# Minibinder substitutions at the surface of a phosphotransferase IIB component

The target is the N,N'-diacetylchitobiose-specific phosphotransferase enzyme IIB component from the Terrabacteria group.

Target sequence: MHIVLCCNQGMSTSMLVKKMREAAAKNGVDVQIDAYPISEIEEKAPDAAVILLGPQVRFELNRVKGLFPNIPVESINPQDYGLVRGENVLNHAIELAGK

Starting binder: MVIMLVDLDEKNGRYSVEVTVFEDEPDDYGPFYDNKIFSSKSLEEILEYGKRSIRRWKRIAKNIGPLEIFLFVNVDDEDLEKVKKELEKVAEEN

Predicted starting complex, target first:
């Protein structure tokens, strides 16, 4: 499955993606995880099983839901983002995608 | 609770810092208290901007609620520890 994270343009999302990929590898979970800037989300996310918004772009939530009405879209828990809790974010993304 | 994200980054010889401040509310994704980005070729200018922003929001947040500060630093290895330590010191000041 393809998990897409949406960020502004900073490197903080890349750190979270790295931790999510490490958790996926550790747990034997077959996922593709990518982060894109909010400006690229319409082009890059059409095949996503789930879209997660970093806290810096959380005000875009309703607009992104409108762009992808058939894809689950949520903002990332700020504590999980700030503490780079990759496994928590990964597990929640998988749960959302299976709904 | 008030969340402050400080994202300091280097790309192609330029530095940027993005400061995002918002209230952590489970049911509301309202506007930010602050969302600013500043760019410069000078790491010192960017670092000083980040430090001033942290100090300012530590003062402001006393009138709102508890403040949590998260630091994300991605610069060349030779500067990484200095930048992290300077921002952490300001974040932890009383």
């Amino acid at each position: 499955m393809h998990i897409v994270l949406c960020c502004n343009q900073g490197m903080s999302t890349s750190m979270l993606v790295k931790k999510m990929r490490e958790a996926a590898a550790k747990n034997g979970v077959d996922v593709q995880i990518d982060a894109y800037p909010i400006s690229e989300i319409e082009e890059k996310a059409p095949d996503a099983a789930v879209i997660l918004l970093g806290p810096q772009v959380r005000f875009e939530l309703n607009r992104v839901k409108g762009l992808f009405p058939n894809i689950p879209v949520e903002s990332i828990n700020p504590q999980d983002y700030g503490l780079v809790r990759g496994e928590n974010v990964l597990n929640h993304a998988i749960e959302l995608a299976g709904k | 609770m008030v969340i402050m994200l400080v994202d300091l980054d280097e790309k192609n010889g330029r530095y940027s810092v993005e400061v995002t401040v918002f209230e952590d509310e489970p049911d509301d994704y309202g506007p930010f208290y602050d969302n600013k980005i500043f760019s410069s070729k000078s790491l010192e200018e960017i670092l000083e901007y980040g430090k001033r922003s942290i100090r300012r929001w530590k003062r402001i947040a006393k009138n709102i609620g508890p403040l949590e500060i998260f630091l994300f630093v991605n610069v060349d290895d030779e500067d990484l520890e200095k930048v992290k330590k300077e921002l952490e010191k300001v974040a932890e000041e009383n």

All structures and binding effects described here are computed predictions, not experimental measurements.

## The binder's sheet and adjoining loops

Design 1 applies Leu5→Val + Glu68→Ile to the starting binder, the initial baseline. On strand 1, Leu5 rests against target Pro55, Gln56 and Tyr81; on strand 4, Glu68 hydrogen-bonds to target Gln79. The pair is a predicted loss for binding and is dropped. The complex cannot be modelled reliably, so contacts offer no explanation.

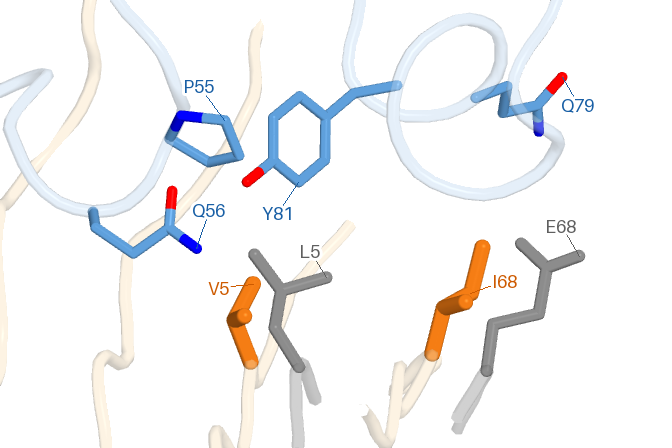
Leu5→Val + Glu68→Ile, with old side chains gray, new ones orange, and target Pro55, Gln56, Gln79 and Tyr81 blue. In every panel, a dashed line is a polar contact in that particular model; the discussion ignores those that don't recur across predictions.

Design 2, Phe32→Asp, replaces a loop residue lying against target Gln56, Arg58 and Phe59. In predicted binding it is neither a gain nor a loss, and the baseline stands. Asp32 forms a salt bridge with target Arg58, which may offset the lost aromatic packing.

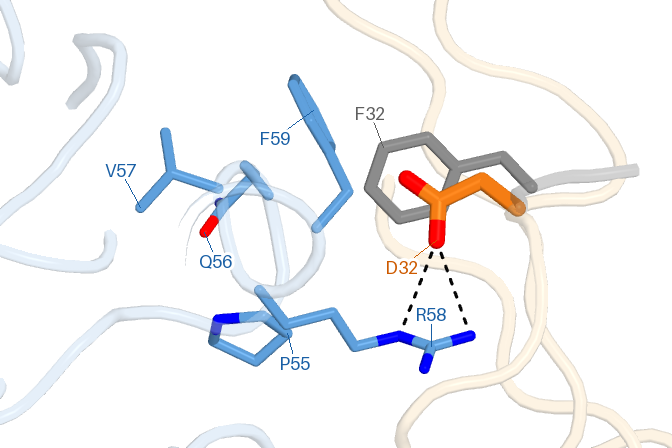
Phe32→Asp beside target Gln56, Arg58 and Phe59.

Design 3, Glu18→Asp, shortens a strand 2 side chain that touches and hydrogen-bonds to target Asn8. Binding is expected to be maintained, and Glu18 stays. The shorter acid still makes the hydrogen bond, which probably accounts for the tolerance.

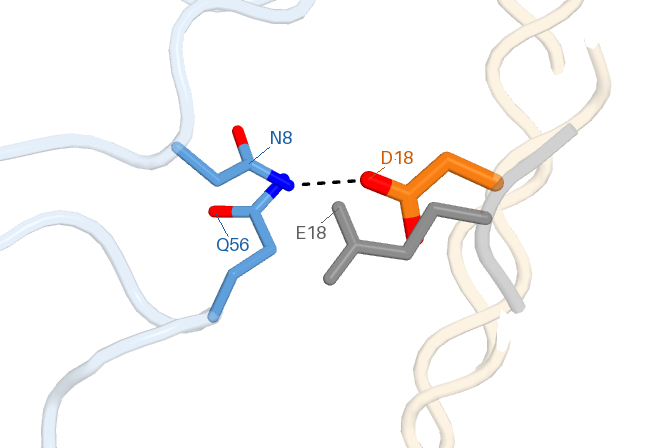
Glu18→Asp near target Asn8 and Gln56.

Design 4, Phe72→Ile, alters a strand 4 residue contacting target Ser12, Met15, Tyr81 and Gly82. It is a predicted gain for binding and becomes the baseline. Ile72 trades target Ser12 for Val84, while binder Ile3 reaches target Pro78, and binder Asp7 and Asn74 gain hydrogen bonds to target Tyr81 and Ser14, respectively. A smaller side chain may let the sheet settle closer.

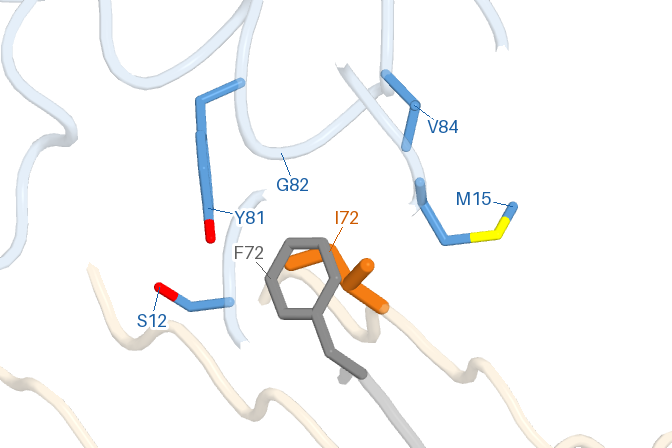
Phe72→Ile among target Ser12, Met15, Tyr81, Gly82 and Val84.

Design 5 combines Asp7→Glu + Asp24→Tyr. Asp7, on strand 1, hydrogen-bonds to target Gln56 and Tyr81, and Asp24, on strand 2, grazes target Pro78. In modelled binding the pair improves on the baseline and is carried forward. Glu7 keeps both bonds and adds packing against target Tyr81, while Tyr24 lies against target Pro78. Aromatic rings generally pair well with proline, but either substitution could be responsible.

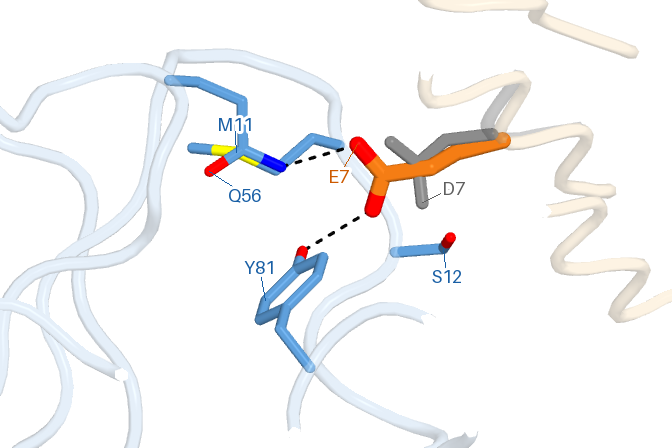
Asp7→Glu with target Met11, Ser12, Gln56 and Tyr81.

## Loops facing target Arg58 and Met15

Design 6 introduces Asp28→Tyr + Phe32→Pro + Asn74→Gln. Asp28 has no persistent partner, Phe32 touches target Gln56 and Phe59, and Asn74 hydrogen-bonds to target Ser14 and touches Met15. With these applied, predicted binding is enhanced, and all three are kept. The Tyr28 backbone bonds to target Arg58, Pro32 retains target Phe59, and Gln74 preserves its predecessor's contacts. Binder Phe22 and Tyr24 also close around target Arg58, suggesting a collectively better fit there.

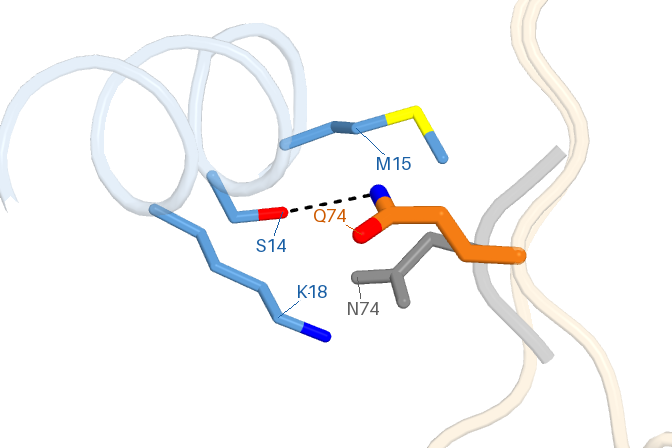
Asn74→Gln near target Ser14, Met15 and Lys18.

Design 7, Gln74→Met, removes the amide from a residue that bonds to target Ser14 and rests on Met15. It is computed to be binding-neutral and is not adopted. Met74 only skims the target, but a new salt bridge between binder Asp76 and target Lys18 may compensate.

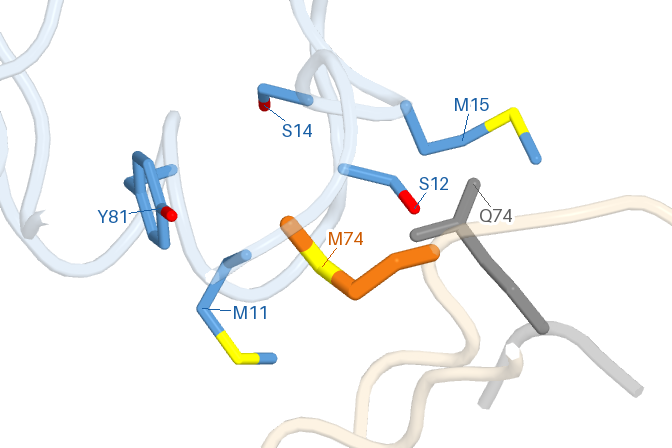
Gln74→Met near target Ser14, Met15 and Tyr81, with the old binder superimposed on the new pose.

Design 8 pairs Tyr29→Glu + Pro31→Gly. Tyr29 lies against target Arg58 and Leu61, while Pro31 brushes target Phe59. In predicted binding this is a large step backward, and the baseline holds. Glu29 hydrogen-bonds to target Asn62 in place of the ring's packing, and Gly31 remains marginal. Lost nonpolar contact and a more flexible loop may both contribute.

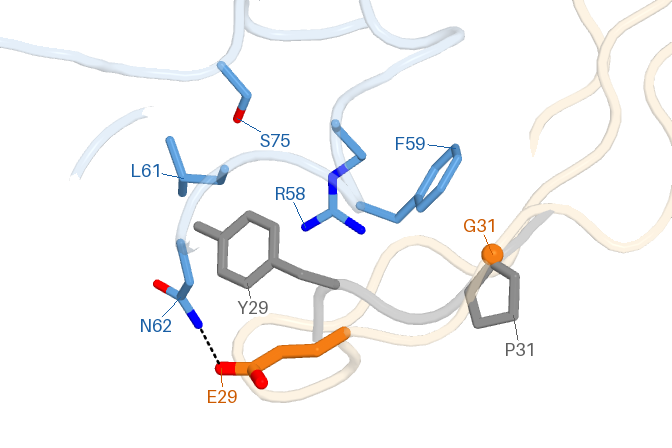
Tyr29→Glu + Pro31→Gly beside target Arg58, Phe59, Leu61 and Asn62.

## Sheet positions and the loop after strand 2

Design 9 carries Tyr28→Met + Phe70→Met + Val73→Leu. The Tyr28 backbone bonds to target Arg58; on strand 4, Phe70 covers target Gln79, Gly82 and Leu83, and Val73 grazes target Met15. Binding is expected to be reduced, and the set is discarded. Binder positions 28 and 73 keep their contacts, whereas Met70 exchanges target Leu83 for Pro78. That shift is a plausible cause, though it is not isolated here.

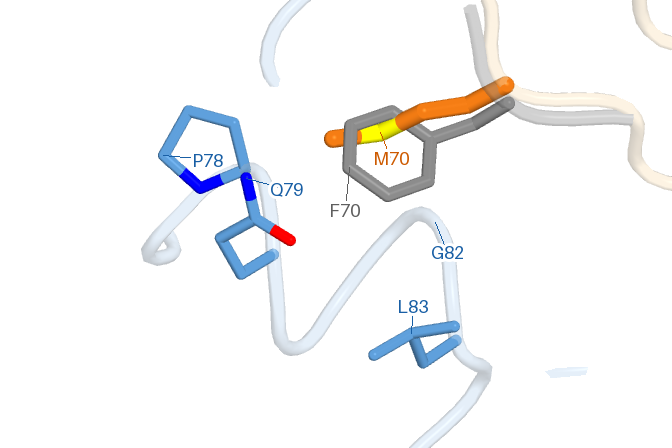
Phe70→Met with target Pro78, Gln79, Gly82 and Leu83.

Design 10 makes Asp9→Trp + Glu18→Thr + Tyr29→Asp. Asp9 and Glu18 touch target Met11, Glu18 also bonds to target Asn8, and Tyr29 contacts target Arg58 and Leu61. The combination is a large predicted loss for binding and is dropped. Trp9 and Thr18 still meet target Met11, but Thr18 lacks the hydrogen bond and Asp29 scarcely reaches the target. Weakening two separate patches may explain the size of the loss.

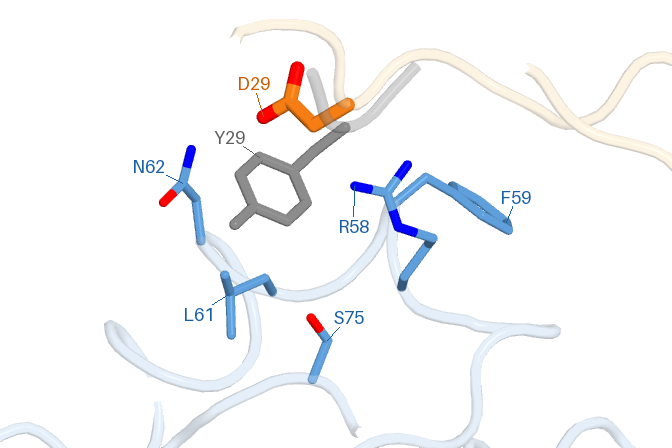
Tyr29→Asp near target Arg58, Phe59, Leu61 and Asn62.

Design 11 applies Tyr29→Glu alone, removing the ring from target Arg58 and Leu61. In computed binding it is a step backward, so Tyr29 stays. Glu29 makes only glancing contacts, suggesting that this site rewards packing more than a charge opposite to arginine's. The loss is smaller than in design 8, implying that Pro31→Gly adds a cost there.

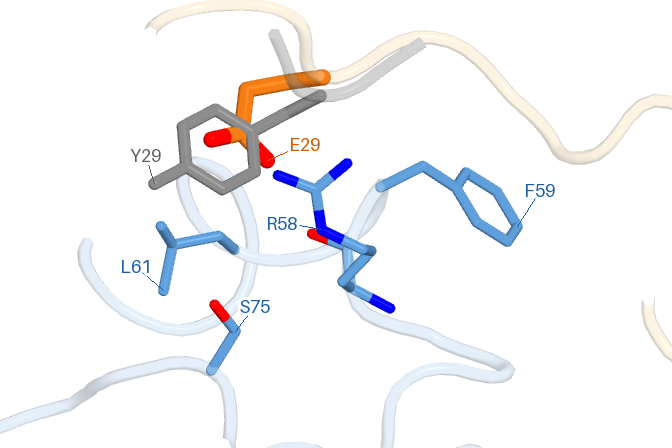
Tyr29→Glu beside target Arg58, Phe59, Leu61 and Ser75.

Design 12, Glu18→Gln, neutralizes the side chain that bonds to target Asn8 and touches Met11. Predicted binding is maintained, and the baseline is unchanged. Gln18 still bonds to target Asn8; together with design 3, this suggests that hydrogen bonding matters more here than charge or exact length.

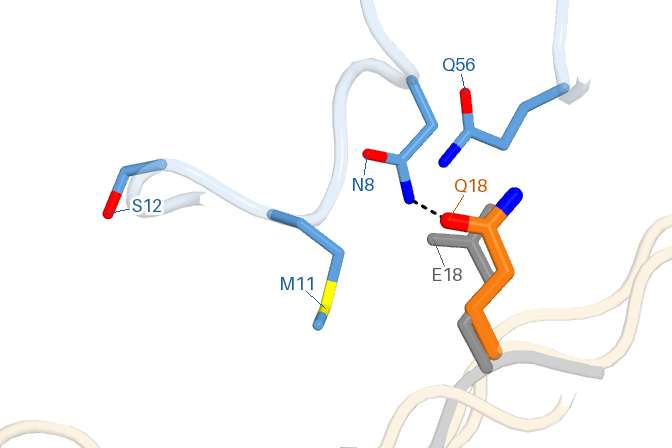
Glu18→Gln with target Asn8, Met11, Ser12 and Gln56.

Design 13, Tyr28→Phe, removes the hydroxyl from a residue whose backbone bonds to target Arg58. It is modelled as binding-neutral, and Tyr28 remains. Phe28 makes the same bond, presumably because a main-chain interaction has no need of the hydroxyl.

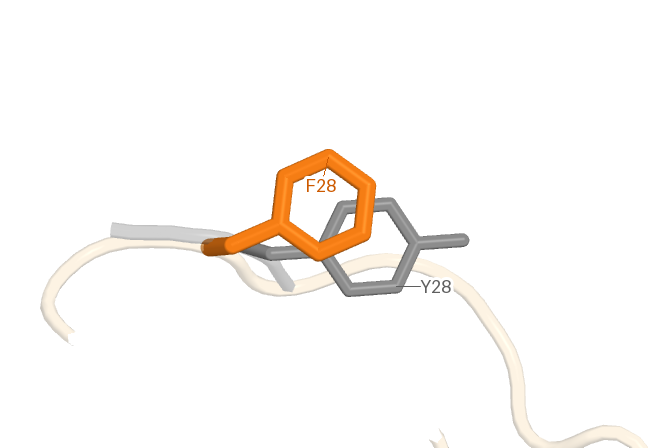
Tyr28→Phe, with no target residue near enough to be drawn.

## Strands facing target Tyr81 and Met11

Design 14, Ile72→Gln, puts a polar group where isoleucine contacts target Met15, Tyr81 and Val84. In predicted binding it neither gains nor loses, and Ile72 stays. Gln72 touches target Val84 and hydrogen-bonds to the backbone of target Tyr81, which may repay the reduced hydrophobic contact.

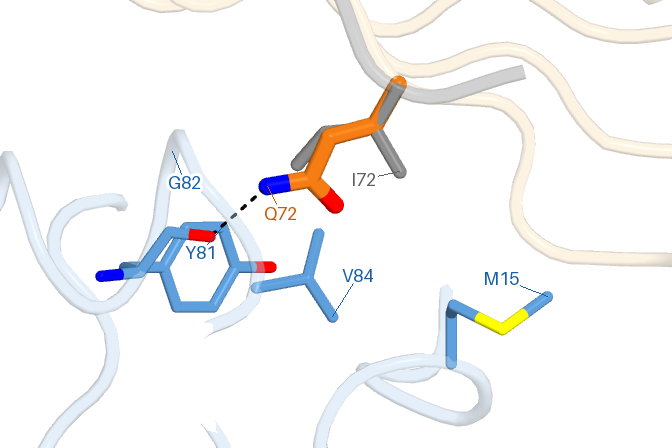
Ile72→Gln among target Met15, Tyr81, Gly82 and Val84.

Design 15, Phe70→Trp, enlarges the ring over target Gln79, Gly82 and Leu83. With it applied, computed binding is reduced, so Phe70 is retained. Like Met70, Trp70 gains target Pro78 and loses Leu83. Both results suggest that phenylalanine's shape suits this helical surface, where glycine leaves room for a flat ring beside the leucine.

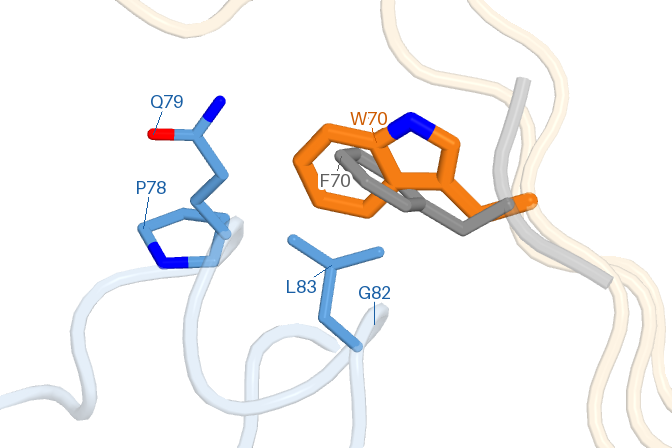
Phe70→Trp with target Pro78, Gln79, Gly82 and Leu83.

Design 16, Ser16→Phe, enlarges a strand 2 residue touching target Met11. It is a predicted gain for binding and enters the baseline. Phe16 meets the same methionine and probably buries more of its nonpolar side chain. Binder Gln74 also rearranges to bond with target Tyr81, and binder Asp76 forms a salt bridge with target Lys18.

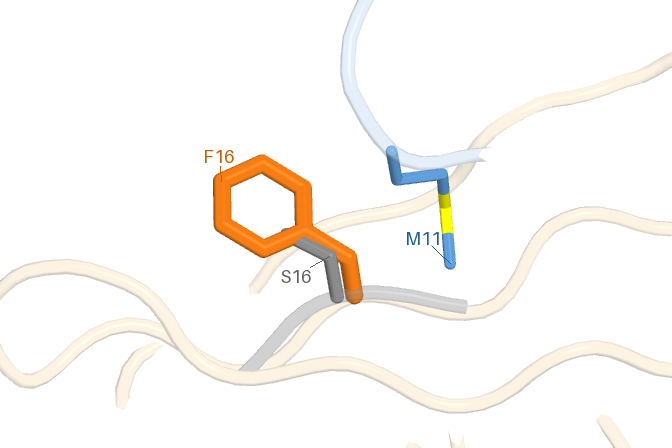
Ser16→Phe beside target Met11.

Design 17, Glu7→Lys, reverses the charge of a residue that hydrogen-bonds to target Gln56 and Tyr81 and leans on the latter. In modelled binding it falls behind the baseline and is dropped. Lys7 keeps the bond to target Tyr81 and reaches Met11 and the Ser12 backbone, but loses Gln56. Binder Asn35 and Gln74 also lose hydrogen bonds, so the long cationic side chain may disturb the surrounding polar network.

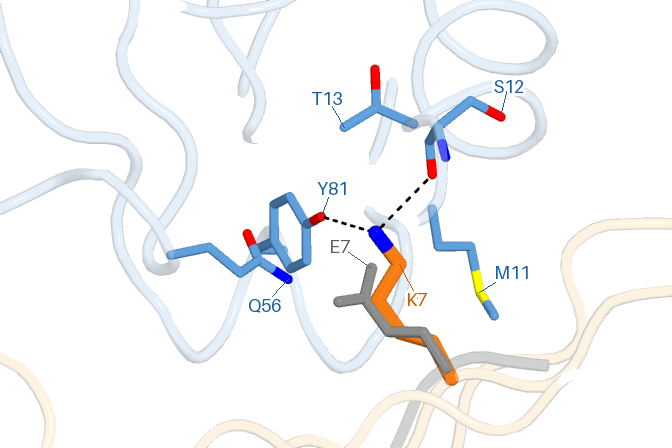
Glu7→Lys near target Met11, Ser12, Gln56 and Tyr81.

Design 18 combines Lys11→Arg + Ile72→Trp. Binder Lys11, on strand 1, makes no lasting contact, while Ile72 sits against target Tyr81 and Gly82. Binding is expected to be sharply reduced, and neither is kept. Arg11 stays unengaged and Trp72 adds target Val84, but binder Glu7 and Gln74 lose their bonds to target Tyr81. The bulky indole may prop the surfaces apart, consistent with design 4, although it is not tested alone.

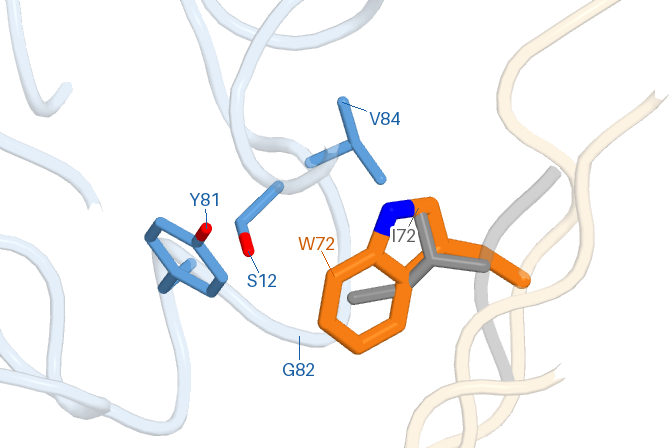
Ile72→Trp among target Ser12, Tyr81, Gly82 and Val84.

Design 19 introduces Glu7→Leu + Glu23→Arg + Leu71→Arg. Glu7 bonds to target Gln56 and Tyr81, Glu23 on strand 2 has no stable partner, and Leu71 on strand 4 brushes target Gly82. The set is predicted to be binding-neutral and is not adopted. Neither arginine engages the target appreciably, and Leu7 trades its hydrogen bonds for contact with target Met11. Nonpolar packing may therefore stand in for those bonds, at least in this combination.

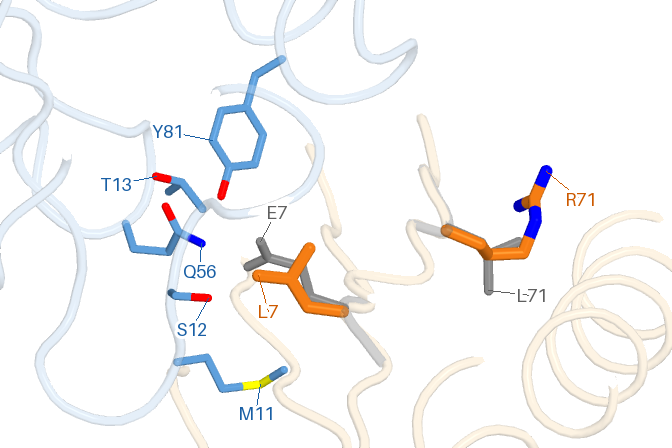
Glu7→Leu + Leu71→Arg with target Met11, Ser12, Gln56 and Tyr81.

## The whole interface

Design 16 is the best overall, with a confidently modelled interface and far better predicted binding than the start. It carries Asp7→Glu + Ser16→Phe + Asp24→Tyr + Asp28→Tyr + Phe32→Pro + Phe72→Ile + Asn74→Gln.

Final binder: MVIMLVELDEKNGRYFVEVTVFEYEPDYYGPPYDNKIFSSKSLEEILEYGKRSIRRWKRIAKNIGPLEIFLIVQVDDEDLEKVKKELEKVAEEN

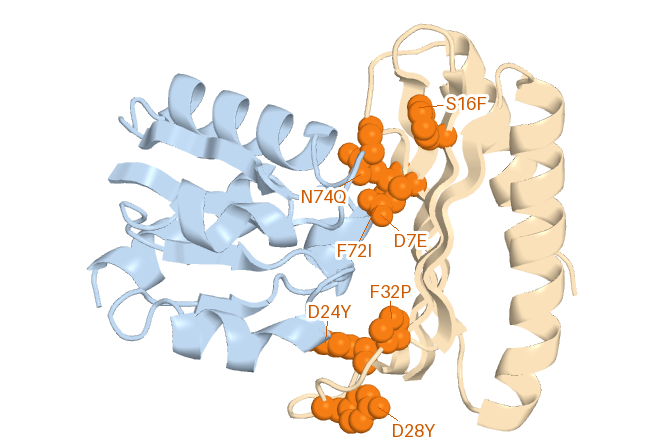
The final complex, with the target pale blue, the binder pale orange, and side chains that differ from the start as orange spheres.

The predictions favor a binder that lays aromatic rings on the target's exposed side chains: Phe16 on target Met11, Tyr29 on target Arg58 and Leu61, and Phe70 across target Gly82 and Leu83. Binder Phe22 and Tyr24 cover target Arg58 and Pro78, though their individual contributions are untested. Binder position 72, facing target Tyr81, does best with a medium-sized residue such as isoleucine or glutamine.

Among polar contacts, the predictions favor a hydrogen-bonding partner for target Asn8 at binder position 18, where glutamate, aspartate and glutamine all serve. Glutamate suits binder position 7, with leucine a possible alternative, and positions 28, 32 and 74 tolerate some variation. The predictions argue against an acid at binder position 29, lysine at 7, tryptophan at 70, large aromatics at 72, and the pairing of Leu5→Val + Glu68→Ile.